Mutating a minibinder against a cyprinid prolyl 4-hydroxylase subunit

The target was the prolyl 4-hydroxylase subunit alpha-1-like protein from Cyprinidae, possibly a single domain of it.

Target sequence: MAATPEDVGTSFYQCNEYQYELEFLEIPQQEDLDGAASGLIRLQEIYKLYPEGITNEISLSADEAYHVGLVAYNEDKFQHAFLWFLYSLNTLTEYSTITEEELLRFLIFSAYYFDDLYEAIYFSKHLLNLGEAMVTFS

Starting binder sequence: MESKNAKKAMETAAEYGLLDPEGKSIADAIRSIQEFLDDVEDEDDDEDEEDLAILAFILLTILKSEENA

All structures and binding outcomes here were predicted by computation, and none was measured in an assay.

The first step changed the starting binder, the initial reference, by mutating lysine 4 to leucine, glutamate 15 to tryptophan, glycine 17 to isoleucine and leucine 52 to tryptophan. Lys4 had no stable contact, Glu15 formed a salt bridge with target Lys125, Gly17 grazed target Phe137, and Leu52 lay against target Leu128 and Val135. The set was predicted to be severely damaging, with no reliable binding arrangement. Lost charge pairing and added bulk were both plausible causes.

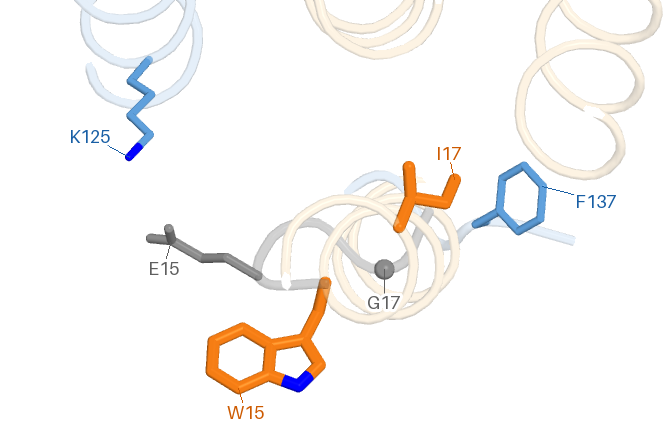
Glutamate 15 to tryptophan and glycine 17 to isoleucine, overlaid on the reference pose near target Lys125 and Phe137, with old side chains gray, new ones orange and target residues blue. Only one of the repeated predictions is pictured each time, with dashes for its possible hydrogen bonds; the text goes by what most predictions agree on, which may be fewer bonds.

Step 2 changed leucine 59 to alanine in the binder's third helix, where the leucine rested against target Ile121. This was predicted to be damaging, and the binder's placement became uncertain. Shortening the side chain probably removed hydrophobic contact that this version of the binder relied on.

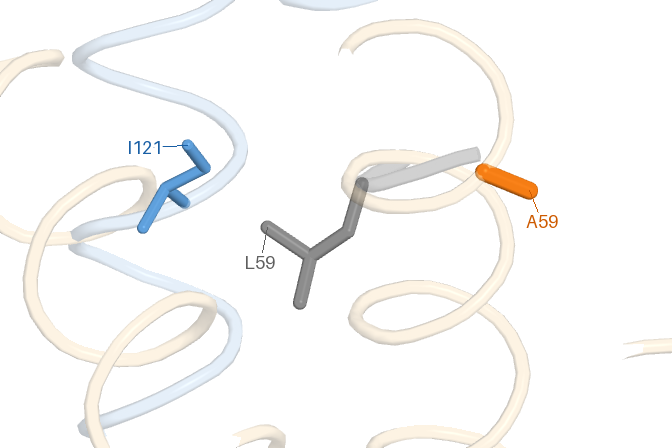
Leucine 59 to alanine, overlaid on the reference pose beside target Ile121.

Step 3 combined tyrosine 16 to phenylalanine, aspartate 51 to histidine and leucine 55 to tyrosine. On the target, Tyr16 touched Lys125 and Leu128, Asp51 paired with Arg105 and touched Leu127, and Leu55 met Ser124 and Leu128. The prediction was strongly damaging, and no dependable complex emerged. Histidine lacks the negative charge that complements arginine, and a ring at 55 may have crowded the interface, but neither effect was isolated.

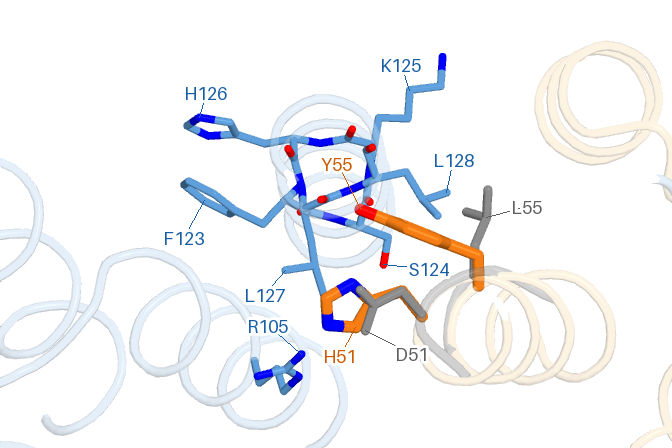
Leucine 55 to tyrosine and aspartate 51 to histidine, overlaid on the reference pose near target Arg105, Ser124, Leu127 and Leu128.

In step 4, the mutations were lysine 8 to tyrosine, aspartate 45 to leucine and serine 65 to glutamate. Lys8, in the first helix, touched target Tyr118 and sat near the similarly charged target Lys125, while the other two had no lasting contacts. The combination was predicted to be advantageous and became the reference. Tyr8 lay against target Tyr118 and Ile121, Leu45 still made no stable contact, and Glu65 brushed target Leu117. Replacing a repelled positive charge with a ring suited to hydrophobic neighbors was a plausible explanation, although this step alone could not establish it.

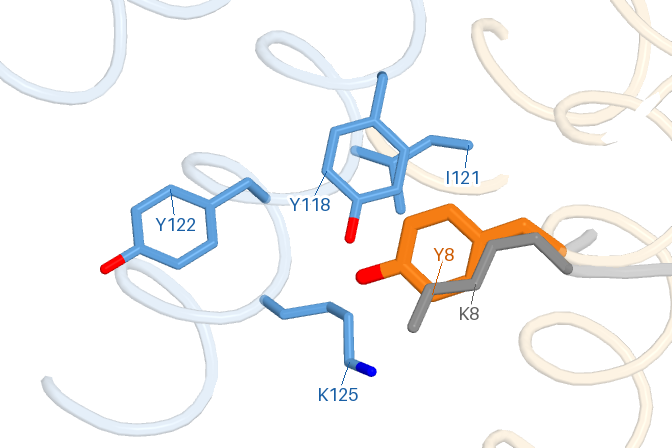
Lysine 8 to tyrosine, with target Tyr118, Ile121, Tyr122 and Lys125.

Step 5 reverted tyrosine 8 to lysine, removing the ring from target Tyr118 and Ile121 while retaining Leu45 and Glu65. That reversal was predicted to be highly damaging. The binder adopted a different pose, with Lys8 touching target Tyr112 and forming a salt bridge with target Asp115. Tyr8 therefore seemed important for holding this design in place, and a new salt bridge did not make up for its loss.

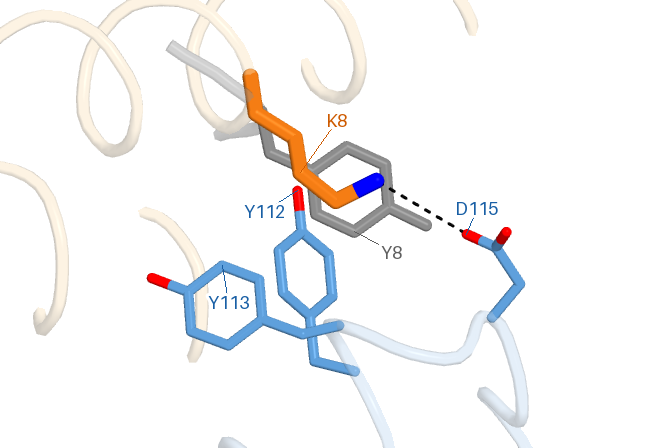
Tyrosine 8 to lysine near target Tyr112, Tyr113 and Asp115, with the earlier binder overlaid on the variant's pose.

Step 6 changed tyrosine 8 to glutamate, tyrosine 16 to phenylalanine, aspartate 51 to glutamate and leucine 52 to lysine. Tyr8 covered target Tyr118 and Ile121, Tyr16 met target Lys125 and Leu128, and Asp51 paired with target Arg105 beside Leu127 and Leu128. Leu52 also touched target Leu128. Together the mutations were predicted to be very damaging, leaving the binding mode unresolved. Charges at 8 and 52 probably suited their hydrophobic surroundings poorly.

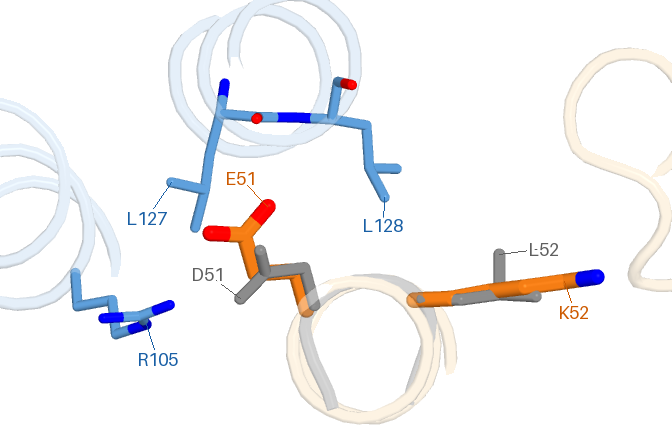
Aspartate 51 to glutamate and leucine 52 to lysine, overlaid on the reference pose near target Arg105, Leu127 and Leu128.

Next, step 7 tried tyrosine 8 to tryptophan, aspartate 51 to asparagine and glutamate 65 to isoleucine. These positions held, respectively, the ring against target Tyr118 and Ile121, the salt bridge to target Arg105 and a glancing contact with target Leu117. A heavily damaging effect was predicted, without a trustworthy pose. Asparagine keeps aspartate's size but loses its charge, which may have mattered, as may the larger ring at 8.

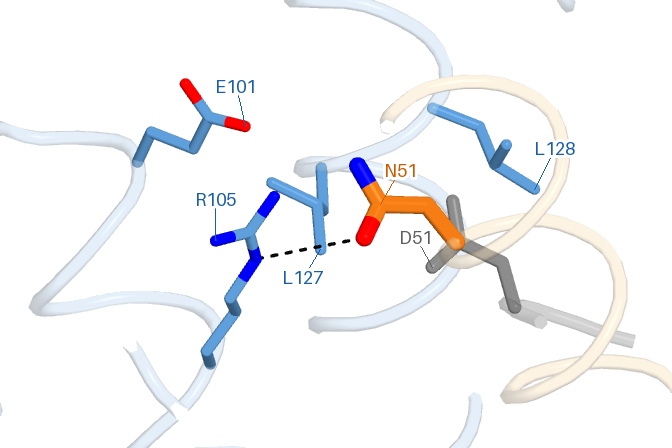
Aspartate 51 to asparagine, with target Glu101, Arg105, Leu127 and Leu128.

Step 8 mutated only isoleucine 58 to tyrosine, at a third-helix position that lay against target Ala120 in the reference. It was predicted to be severely damaging, and the binder could not be placed with confidence. A side chain touching an alanine sits close to the target's backbone, so there was probably too little room for a ring.

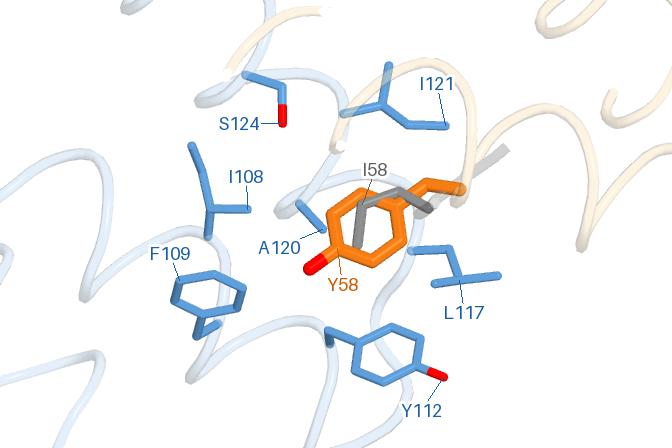
Isoleucine 58 to tyrosine, with target residues including Ile108, Tyr112, Ala120 and Ile121.

Step 9 brought together glutamine 34 to lysine, aspartate 51 to asparagine and leucine 59 to alanine. Gln34 had no regular target partner, Asp51 paired with target Arg105, and Leu59 touched target Ile121. The trio was predicted to be strongly damaging and gave no credible arrangement. Weakening an ionic contact and a hydrophobic one along the same helix may have been too much.

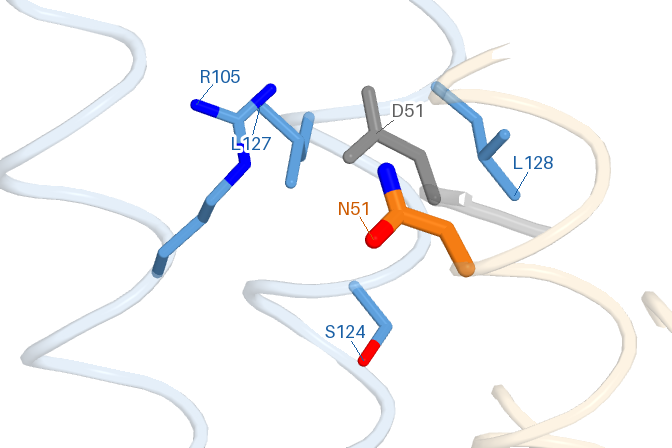
Aspartate 51 to asparagine, overlaid on the reference pose near target Arg105, Ser124, Leu127 and Leu128.

For step 10, the mutations were threonine 12 to glycine, glutamate 15 to aspartate and leucine 55 to histidine. On the target, Thr12 touched Ile121 and Lys125, Glu15 paired with Lys125, and Leu55 rested on Ser124 and Leu128. The predicted effect was very damaging, with the complex poorly defined. Glycine tends to destabilize helices, aspartate has less reach than glutamate, and histidine is more polar than leucine, so any of them could have contributed.

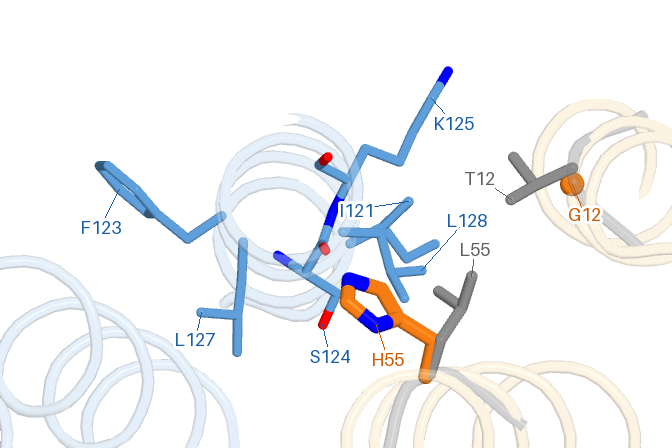
Leucine 55 to histidine and threonine 12 to glycine, overlaid on the reference pose near target Ile121, Ser124, Lys125 and Leu128.

Step 11 altered the first helix through alanine 9 to proline, glutamate 15 to aspartate and tyrosine 16 to aspartate. Ala9 just reached target Ile121, Glu15 paired with target Lys125, and Tyr16 covered target Lys125 and Leu128. These mutations were predicted to be highly damaging, and no convincing pose remained. Proline may have broken the helix, while aspartate at 16 could not offer a ring's broad surface.

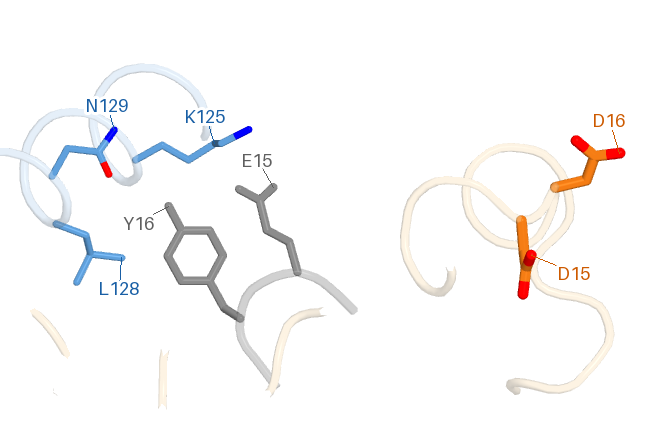
Tyrosine 16 to aspartate and glutamate 15 to aspartate, overlaid on the reference pose near target Lys125, Leu128 and Asn129.

Step 12 made the mutations tyrosine 16 to lysine, isoleucine 54 to alanine and isoleucine 58 to leucine. Their target partners had been Lys125 and Leu128 for Tyr16, Phe109 for Ile54, and Ala120 for Ile58. The result was predicted to be severely damaging, with an uncertain binding mode. Lys16 would have brought a like charge toward target Lys125, and Ala54 would have covered less of target Phe109. The conservative change at 58 could not be judged separately.

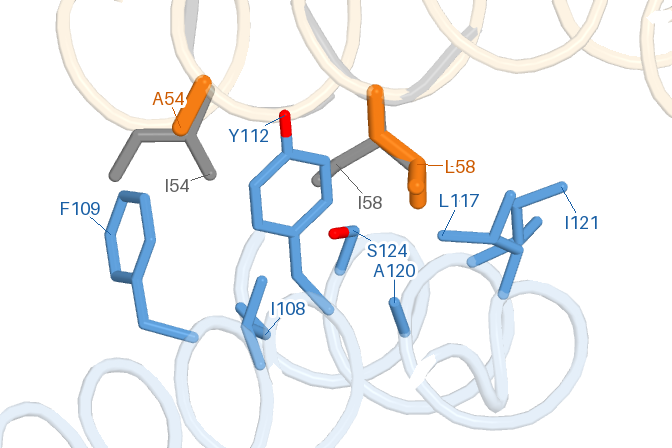
Isoleucine 58 to leucine and isoleucine 54 to alanine, overlaid on the reference pose near target Ile108, Phe109, Tyr112 and Ala120.

Step 13 changed aspartate 48 to leucine, early in the third helix, where the aspartate lightly touched target Leu128, Gly131 and Val135. The mutation was predicted to be strongly damaging, and the pose became unreliable. Such faint contacts did not explain the loss. Aspartate often stabilizes the beginning of a helix, so the effect may have arisen within the binder.

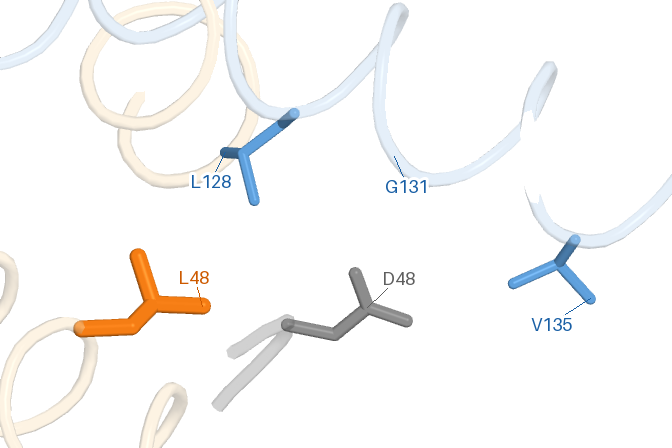
Aspartate 48 to leucine, overlaid on the reference pose near target Leu128, Gly131 and Val135.

In step 14, the mutation was threonine 12 to tyrosine, at a position lying against target Ile121 and Lys125. A very damaging outcome was predicted, with no well-supported complex. The space between the helices here probably accommodated only a small side chain.

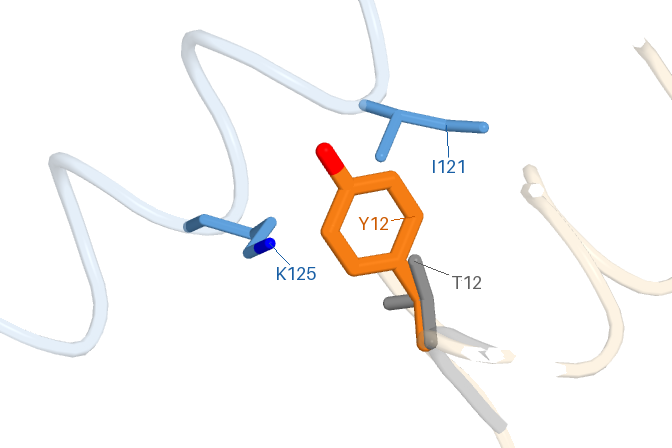
Threonine 12 to tyrosine, overlaid on the reference pose near target Ile121 and Lys125.

Step 15 tried alanine 9 to tyrosine, where the alanine skimmed target Ile121. This was predicted to be heavily damaging, leaving the binder's position in doubt. A light contact need not mean spare room, and the ring may have collided with the target or the binder's own helices.

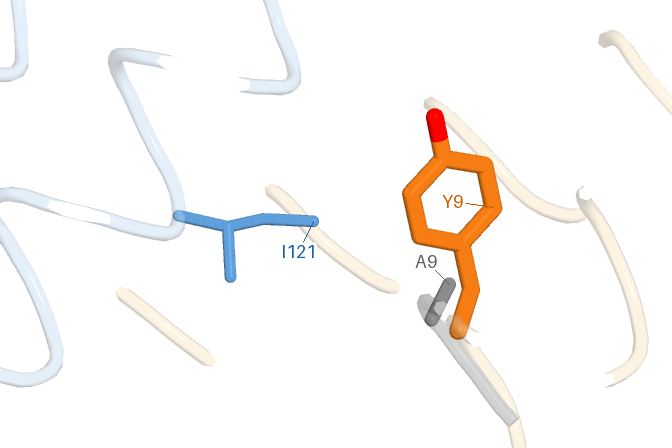
Alanine 9 to tyrosine, overlaid on the reference pose beside target Ile121.

Step 16 tested aspartate 51 to glutamate alone. The aspartate paired with target Arg105 while touching target Leu127 and Leu128. Although it preserved the charge, the mutation was predicted to be severely damaging and yielded no dependable pose. Side-chain length apparently mattered here, perhaps because the longer acid could not meet the arginine while fitting beside the leucines.

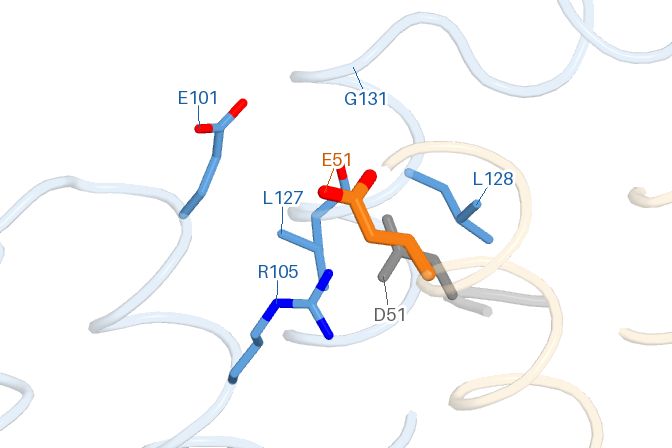
Aspartate 51 to glutamate, with target Glu101, Arg105, Leu127, Leu128 and Gly131.

Step 17 changed serine 25 to threonine in a binder loop that position held away from any steady target contact. It was predicted to be advantageous, and the variant became the reference. Thr25 made no stable target contact either, so the interface did not explain the gain. A subtle effect on the start of the second helix was possible.

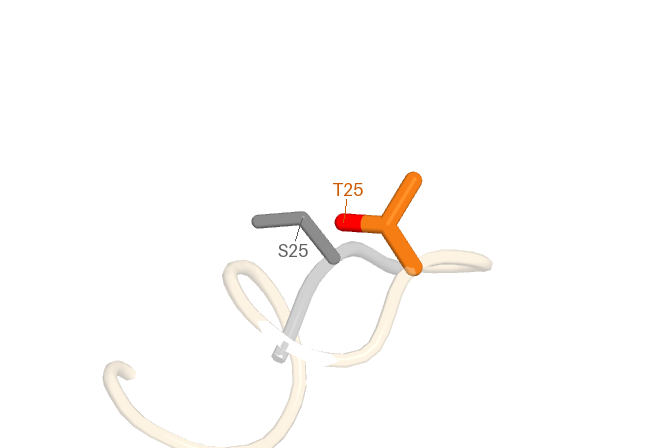
Serine 25 to threonine, with no target residue near enough to be drawn.

Step 18 combined threonine 12 to serine, isoleucine 26 to valine, leucine 59 to alanine and threonine 61 to arginine. Thr12 touched target Ile121 and Lys125, Ile26 had no steady partner, Leu59 met target Ile121, and Thr61 lay against target Tyr112. The set was predicted to be advantageous and was carried forward. Ser12 touched and hydrogen-bonded to target Lys125, Val26 remained without a partner, and Ala59 only grazed target Ile121. Arg61 lay along target Tyr112 and Leu117 and formed a salt bridge with target Asp115.

Elsewhere, binder Tyr16 gained a hydrogen bond to target Asn129 and binder Ile58 reached target Ile121, while binder Glu47 lost a salt bridge with target Arg105. The new contacts may have offset the shortening at 59, which had been damaging alone in step 2, but no single mutation could be credited.

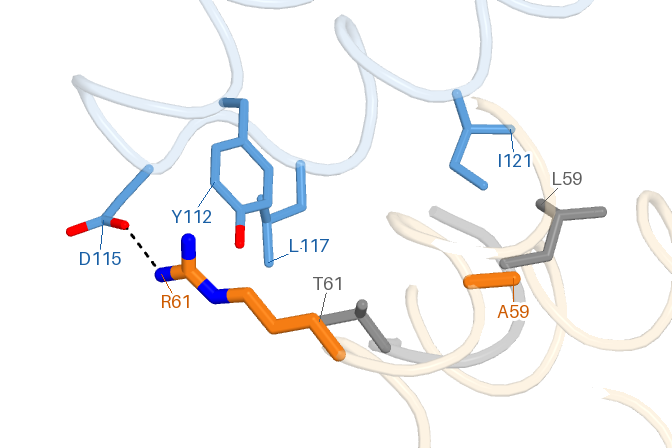
Threonine 61 to arginine and leucine 59 to alanine, with target Tyr112, Asp115, Leu117 and Ile121.

This design, carrying the mutations from steps 4, 17 and 18, was the best overall. It was predicted to be far better than the starting binder, with a confidently modelled interface.

Final binder sequence: MESKNAKYAMESAAEYGLLDPEGKTVADAIRSIQEFLDDVEDEDLDEDEEDLAILAFIALRILKEEENA

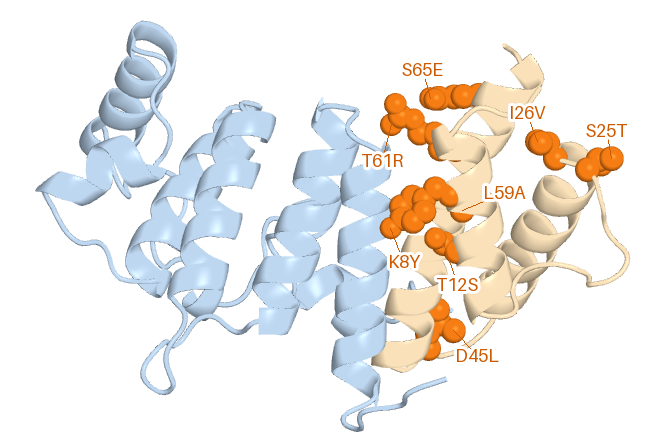
The whole final complex, with the target pale blue, the binder pale orange and side chains that differ from the start shown as orange spheres.

Overall, the predictions favored two binder helices lying against a largely hydrophobic target surface with charged partners around it. On the first helix, they favored tyrosine at 8 against target Tyr118 and Ile121, small side chains at 9 and 12, glutamate at 15 for target Lys125, and tyrosine at 16 beside target Leu128 and Asn129.

On the third helix, they favored aspartate at 48 and a short acid, aspartate, at 51 for target Arg105. Binder Leu52, Ile54, Leu55, Phe57, Ile58 and Ile62 supplied the hydrophobic face, spanning target Ile108, Phe109, Tyr112, Leu117, Ala120, Ile121 and Leu128. Arginine at 61 complemented target Asp115. Many of these preferences rested on grouped mutations, and Phe57 and Ile62 were never varied.

The clearest things to avoid, judging by single mutations, were lysine at 8, tyrosine at 9, 12 or 58, leucine at 48 and glutamate at 51. Alanine at 59 appeared in a favored design only alongside new contacts elsewhere.